User: The binder covers a patch of helix, strand and loop on an Archease domain-containing protein from an unclassified Candidatus Omnitrophota bacterium.

Target: MASRGYETFDHTADIGIRAWGGEFSEVFEEAAKALFSVIVDLETVTPRKQRSLEVSRDSGEELFLAWLKELLYVFDTERLVLCEFKVLDLSPTKLTAEVRGEPLDNKKHGLGREVKAVTHHQFKLVRDSSRYMAEVILDI

Starting binder, a 64-residue minibinder: MTLEEVRAEAIRRMEELRKRVPKEDRRRFNLAFMDLYIRADAARAPELFERFFERQERKLREKQ

This is the structural model for those sequences.
Amino acid sequence: MASRGYETFDHTADIGIRAWGGEFSEVFEEAAKALFSVIVDLETVTPRKQRSLEVSRDSGEELFLAWLKELLYVFDTERLVLCEFKVLDLSPTKLTAEVRGEPLDNKKHGLGREVKAVTHHQFKLVRDSSRYMAEVILDI
Amino acid sequence: MTLEEVRAEAIRRMEELRKRVPKEDRRRFNLAFMDLYIRADAARAPELFERFFERQERKLREKQ
């Protein structure tokens, strides 16, 4: 099994995402990839535009959820599909990141599912055996 | 003291100490604190945070 990665899984009428890595910054990065893998066929996205992001919250758990919510917000409001995610700095209350993608192009991009929300349902952010892991349910 | 209260105090101490951590070490410092922050349960959290801060203070003295 790869040292970092993500997958999706069915959860009743919704979709769950699971991400893992050797440090928590990788879990944030892989979870972002997982989110966009639900929204779009990642192979169709060219990482030609860069955005810098800063997210702040009062706890590490809220920070993780806010990270995914901010990315979803960028997609929903700016029509920017993202495919590369680099966490530059991460503490329990703040992250800084650079993300890359391009404007949504319905002729180029294979759109997947509409994600209505990132939820707290069955949310986990933990150390699992020899790696770090997160799980979250997306409302579709 | 609740886990939430212990964590909040630990964050305040971490933010103050981080100002003294050399820039080249800050990413490692943040990630080490994040790991502890997520792993610590209510029963052990105060002790684990105190040990973390003691180790970090020692490292800072050794670099002077």
């Amino acid at each position: 099994m790869a040292s970092r990665g993500y997958e999706t899984f069915d959860h009743t009428a919704d979709i769950g995402i699971r991400a893992w890595g050797g440090e928590f910054s990788e879990v944030f990065e892989e979870a972002a990839k997982a989110l966009f893998s639900v929204i779009v066929d990642l192979e169709t996205v060219t990482p030609r535009k860069q955005r810098s992001l800063e997210v702040s919250r009062d706890s590490g758990e809220e920070l993780f959820l806010a990270w995914l919510k901010e990315l979803l917000y960028v997609f929903d409001t700016e029509r920017l599909v993202l495919c590369e995610f680099k966490v530059l700095d991460l503490s329990p209350t703040k992250l800084t990141a650079e993300v890359r993608g391009e404007p949504l192009d319905n002729k180029k991009h294979g759109l997947g599912r509409e994600v209505k929300a990132v939820t707290h349902h069955q949310f986990k952010l933990v150390r699992d055996s020899s790696r770090y892991m997160a799980e979250v349910i997306l409302d579709i | 003291m609740t886990l939430e209260e212990v964590r909040a105090e630990a964050i305040r101490r971490m933010e103050e100490l981080r100002k003294r951590v050399p820039k080249e070490d800050r990413r490692r410092f943040n990630l080490a604190f994040m790991d502890l922050y997520i792993r610590a349960d209510a029963a052990r959290a105060p002790e684990l945070f105190e040990r973390f801060f003691e180790r970090q203070e020692r490292k800072l003295r050794e670099k002077q």

How do they meet?

Reply: The complexes are computer models, so every structure and binding outcome here is a prediction rather than a measurement. The binder's second helix lies across the target's F24, P92, L125 and V126, with E23, D89, R127 and Y132 nearby. Its first helix reaches the target's E61 and T93. Each round mutates the parent sequence, the best binder so far.

User: In the second helix, binder N30 hydrogen-bonds to target D89 and touches S91, while binder D35 hydrogen-bonds to and rests on target Y132. Give me a call on N30->S/D35->A: keep, cut, or indifferent?

Reply: Keep; predicted binding improves greatly, and this becomes the parent sequence. Both hydrogen bonds go, but S30 still touches S91, and A35 sits against F24 and Y132. Binder R27 gains a hydrogen bond to the target's V87 backbone. Smaller side chains may let the helix settle closer, though neither mutation can be credited alone.

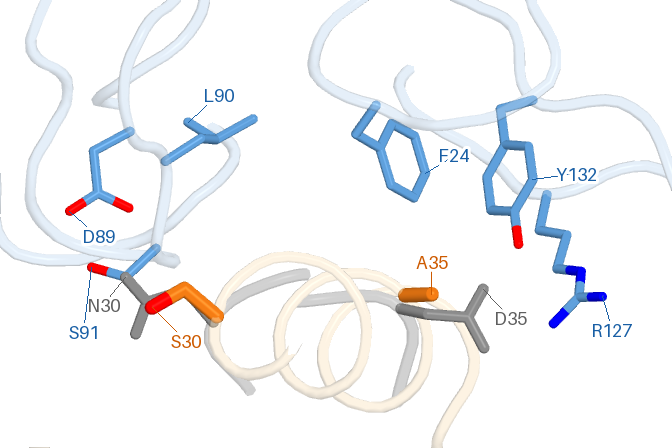
N30->S/D35->A near target D89, S91, F24 and Y132, with old side chains gray, new ones orange and target residues blue. Throughout, dashed lines are the polar contacts of just the one model drawn; only those that persist from model to model count as bonds in the text.

User: Binder Y37 lies against target G60 and P92 and hydrogen-bonds to the G60 backbone. Binder I38 contacts F24, L125 and V126. Would you expect Y37->L/I38->K to destabilise the complex?

Reply: Yes, it is likely destabilised severely, with no reliable bound arrangement predicted. Leucine cannot make tyrosine's hydrogen bond, and lysine brings charge to a nonpolar patch. Either could be responsible.

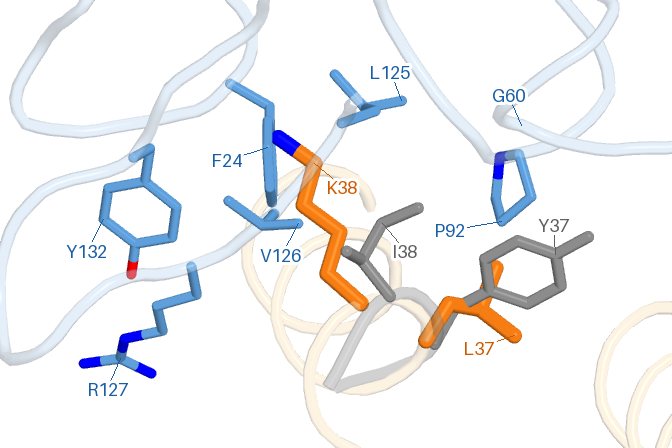
Y37->L/I38->K overlaid on the parent's pose, near target F24, G60, P92, L125 and V126.

User: Take binder Y37 alone, with its hold on G60 and P92. Will the target be bound less tightly after Y37->S?

Reply: Yes, far less tightly in the prediction, which finds no dependable placement. Serine keeps a hydroxyl, but is probably too short to reach the G60 backbone or cover P92.

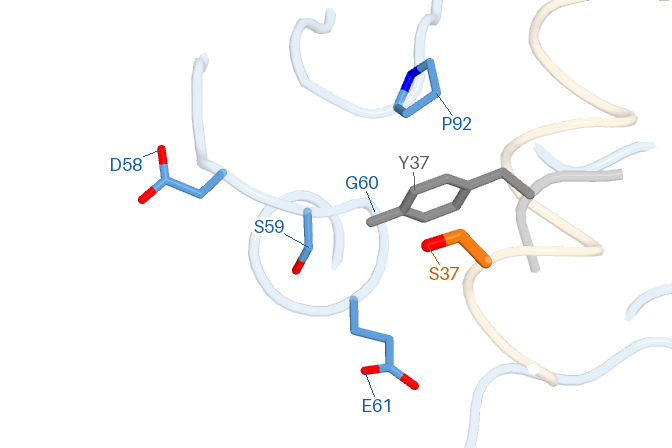
Y37->S beside target S59, G60 and P92.

User: Binder I11, in the first helix, touches target P92 and T93, and Y37 meets G60 and P92. Give a verdict on I11->Q/Y37->L: tighter, looser, or same binding?

Reply: Much looser, as predicted, and the docking is uncertain. Glutamine makes a nonpolar contact polar, while leucine again removes the tyrosine ring and hydroxyl. Their shares can't be separated.

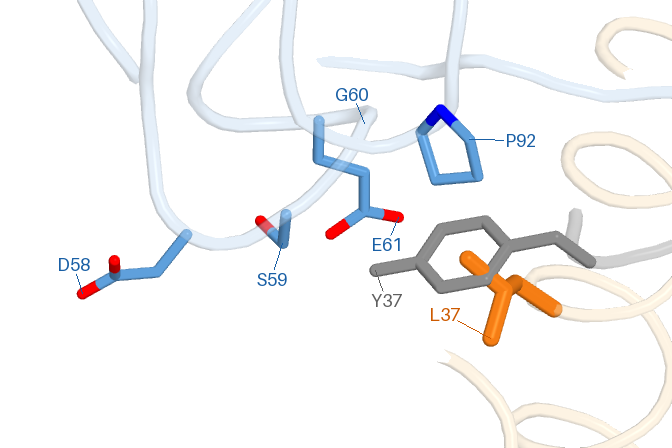
Y37->L beside target G60, E61 and P92.

User: In the parent, binder R18 of the first helix forms a salt bridge with target D89, and I38 rests on F24, L125 and V126. Sort R18->H/I38->W into one of three bins: stronger binder, weaker binder, or no change.

Reply: A much weaker predicted binder, with no convincing complex. Tryptophan may be too bulky for isoleucine's place, but the effect of the histidine is unresolved.

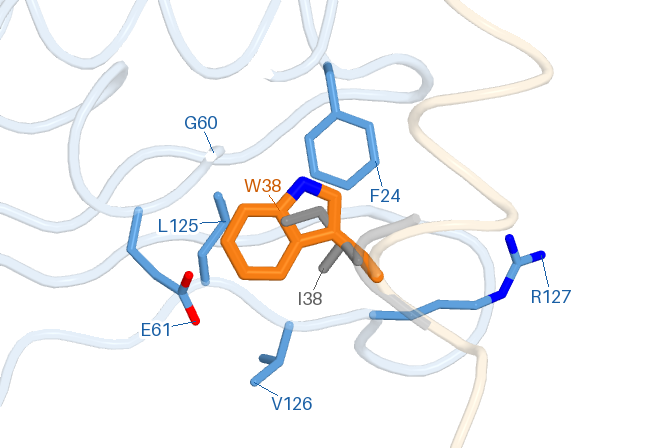
I38->W near target F24, L125 and V126.

User: Binder I11 touches target P92 and T93, and M34 sits on F24, F28 and P92. If I drop I11->V/M34->F from the panel, would I miss a better binder?

Reply: Yes, keep it; it is predicted to bind better and becomes the parent. V11 retains isoleucine's contacts. F34 keeps methionine's and adds G60, L90, S91 and L125. The ring may fill this hydrophobic hollow more fully, but this round cannot say which mutation helps.

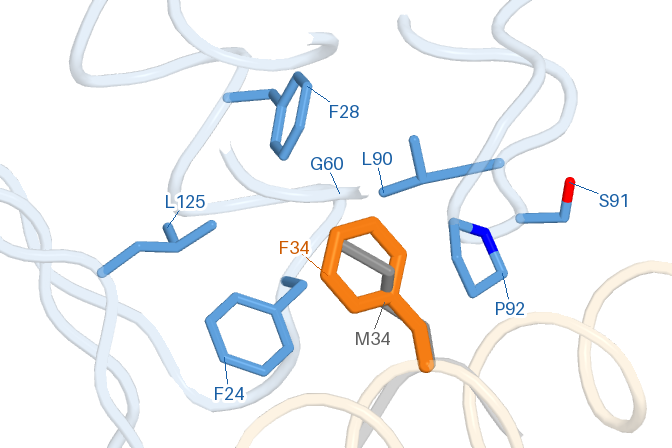
M34->F among target F24, F28, G60, L90, S91, P92 and L125.

User: In the first helix, binder R7 forms a salt bridge with target E61, and E15 hydrogen-bonds to T93. Keep, cut, or indifferent on R7->E/E15->L?

Reply: Cut; predicted binding worsens sharply. Neither new residue holds a steady target contact, and binder V11 loses P92. Glutamate may be repelled by E61, and leucine's side chain cannot hydrogen-bond, so together they plausibly loosen this helix.

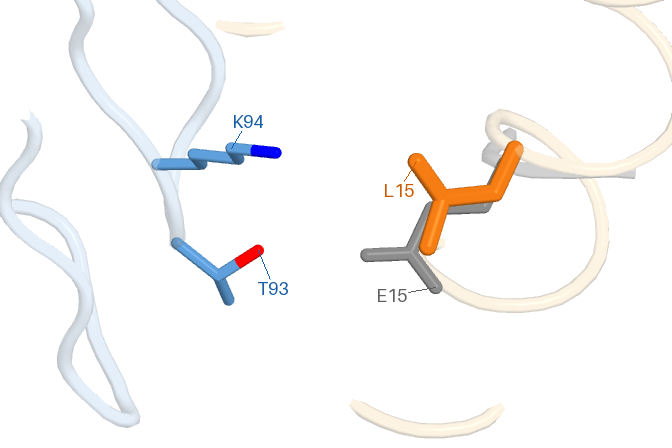
E15->L near target T93 and K94.

User: Binder R7 pairs with E61, and F34 fills the hollow around target F24, F28 and P92. Would you expect R7->G/F34->K to destabilise the complex?

Reply: Yes, it is likely destabilised greatly, and no trustworthy pose emerges. Glycine removes the salt bridge and tends to weaken helices, while lysine would bury a charge. Both are plausible causes.

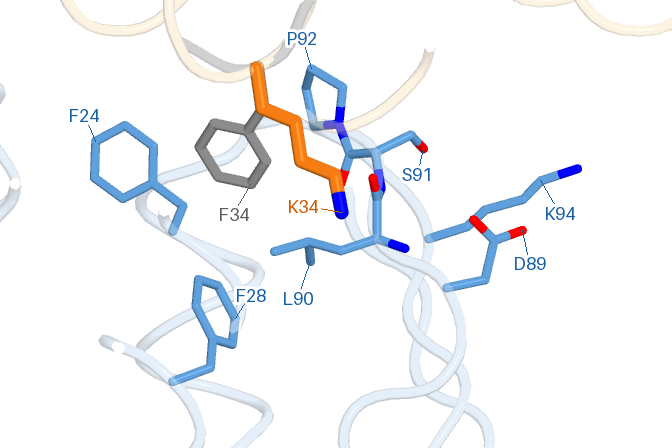
F34->K overlaid on the parent's pose, near target F24, F28, L90 and P92.

User: Binder F33, in the second helix, leans on target P92. Will the target be bound less tightly after F33->I?

Reply: Yes, less tightly, by the prediction. I33 still touches P92, and binder M14 and Y37 even gain contacts, so the contacts don't explain the decline. Perhaps a flat aromatic ring suits proline better than a branched side chain does.

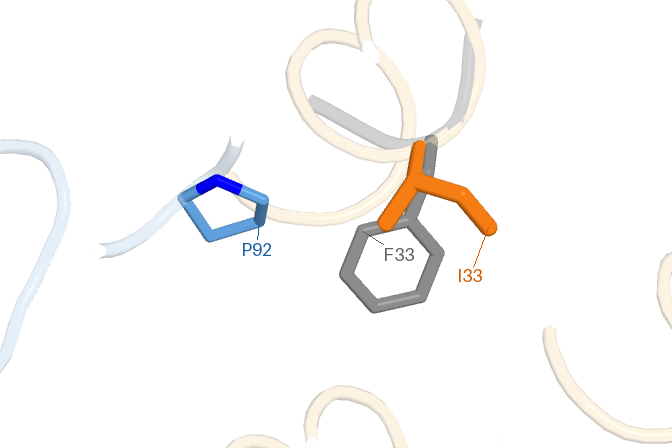
F33->I beside target P92.

User: Binder R27, in the second helix, forms a salt bridge with target E23 and hydrogen-bonds to S25 and the V87 and L88 backbone. F33 leans on P92. Your verdict on R27->W/F33->L?

Reply: Far looser predicted binding, without a credible placement. Tryptophan cannot reproduce arginine's charged network, and leucine removes the ring at P92, so both may contribute.

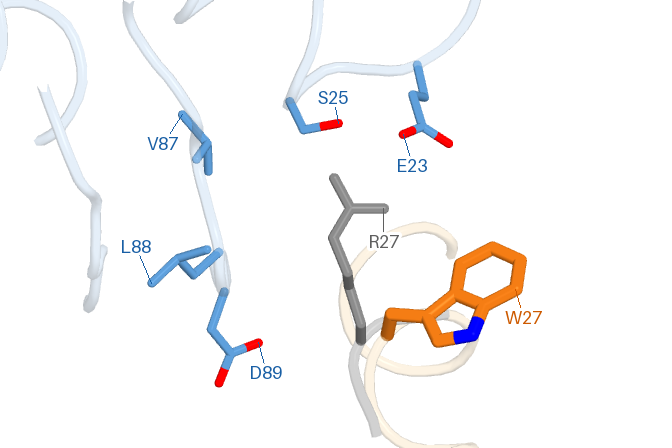
R27->W overlaid on the parent's pose, near target E23, S25, V87 and L88.

User: Binder R18 has that salt bridge with target D89. Which bin for R18->Q: stronger, weaker, or no change?

Reply: A stronger predicted binder, and the new parent. Q18 makes no lasting target contact, but binder S30 gains a hydrogen bond to the target's L90 backbone. Releasing the salt bridge may let the second helix seat better.

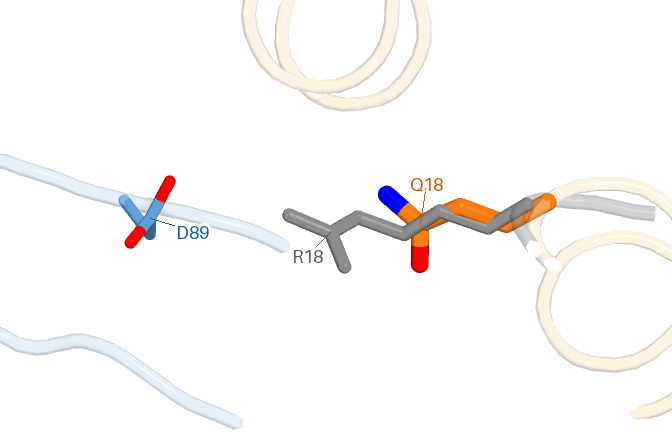
R18->Q near target D89.

User: Binder L31, in the second helix, rests against target L90. Would dropping L31->K mean missing a better binder?

Reply: No, drop it; predicted binding declines steeply. K31 touches E23 instead of L90, and the backbone hydrogen bonds from binder R27 to V87 and S30 to L90 disappear. Leucine's nonpolar contact probably keeps its neighbours in position.

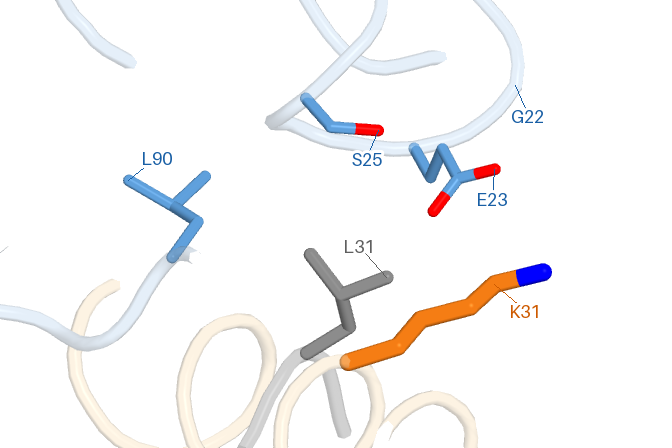
L31->K near target E23, S25 and L90.

User: Binder R7 pairs with target E61, and R27 engages E23, S25, V87 and L88, close to the positive K86. What's your call on R7->N/R27->I?

Reply: Cut; predicted binding is far worse, with no well-defined complex. Neither replacement can form a salt bridge, and isoleucine's side chain offers no hydrogen bonds. Which loss matters more is unknown.

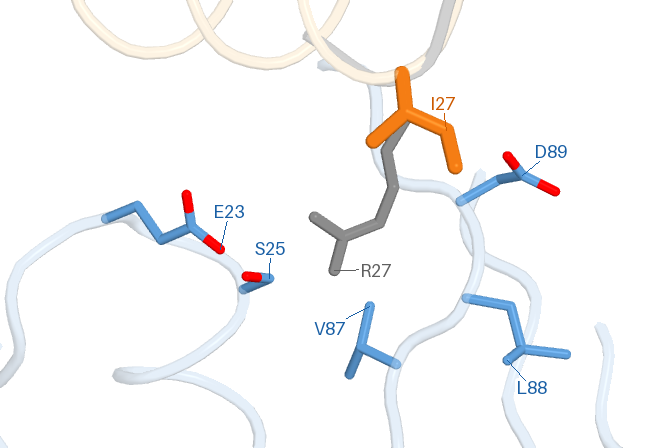
R27->I overlaid on the parent's pose, near target E23, S25, V87 and L88.

User: Binder A35 touches target Y132. Would you expect A35->S to destabilise the complex?

Reply: No, predicted stability stays about the same, and the parent stands. S35 still touches Y132, suggesting that a small side chain suffices, with or without a hydroxyl.

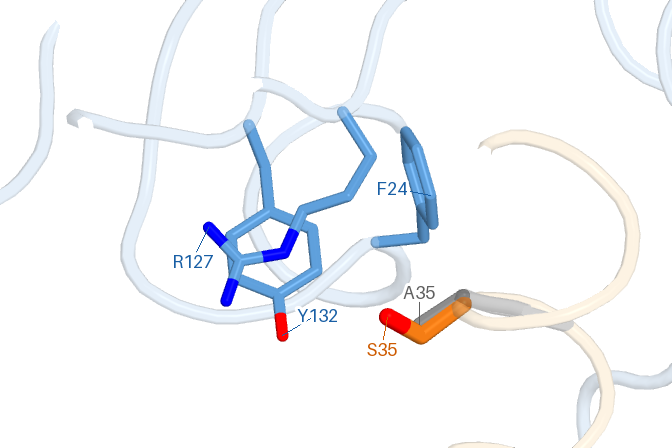
A35->S near target F24, R127 and Y132.

User: Binder V11 sits on target P92 and T93. Will the target be bound less tightly after V11->I?

Reply: Yes, the prediction is for less tight binding. Isoleucine touches the same residues, so the contacts offer no explanation, though its extra carbon may crowd the loop. This reversal supports valine's part in the earlier gain from I11->V/M34->F.

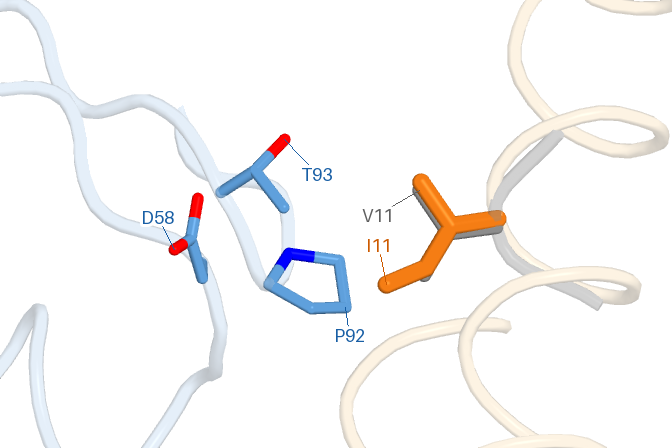
V11->I beside target P92 and T93.

User: Binder F34 contacts target F24, F28, G60, L90, S91, P92 and L125. Tighter, looser, or the same with F34->M?

Reply: About the same predicted binding, so F34 stays. Methionine reaches only F24, F28 and P92, and binder R39 is no longer close to the like-charged R127. Covering the hollow's hydrophobic core seems enough; the ring's extra contacts bring no clear advantage.

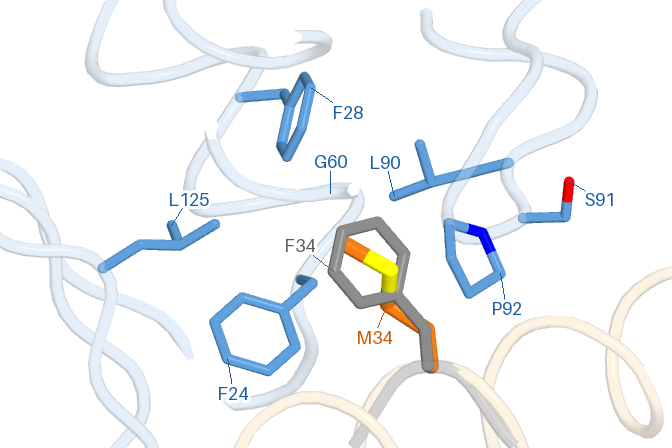
F34->M among target F24, F28, G60, L90, S91, P92 and L125.

User: Which design is best overall?

Reply: The one carrying I11->V/R18->Q/N30->S/M34->F/D35->A. It is predicted to bind far better than the start, with a confidently modelled interface.

Final binder: MTLEEVRAEAVRRMEELQKRVPKEDRRRFSLAFFALYIRADAARAPELFERFFERQERKLREKQ

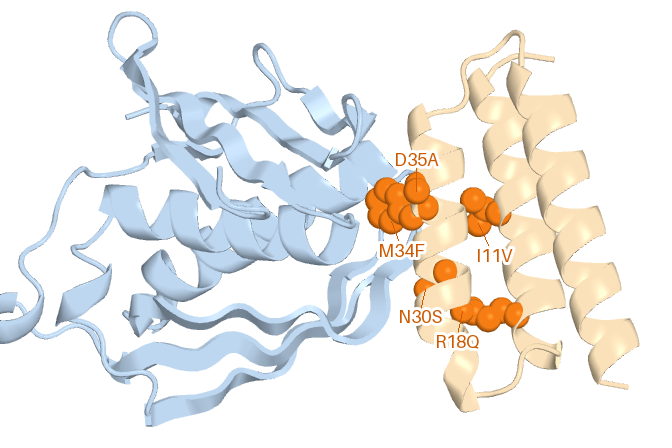
The whole final complex, with the target pale blue, the binder pale orange and side chains that differ from the start as orange spheres.

User: What does this target want from a binder?

Reply: The predictions favor a hydrophobic face on the binder's second helix: leucine at 31 against target L90, phenylalanine at 33 on P92, phenylalanine or methionine at 34 over F24 and F28, and tyrosine at 37 reaching the G60 backbone. Isoleucine at 38 suits the L125 patch, though it is only changed alongside other mutations.

Around that face, they favor compact binder residues: valine at 11, alanine or serine at 35, and serine at 30, whose separate effect is untested. Glutamine at 18 beats arginine despite losing a salt bridge. Binder R7 and R27, facing target E61 and E23, look worth keeping, again on evidence from paired mutations.

The predictions argue against lysine in the hydrophobic face, removing the rings at 33 or 37, and probably extra bulk at 38. More contacts alone do not mean better predicted binding.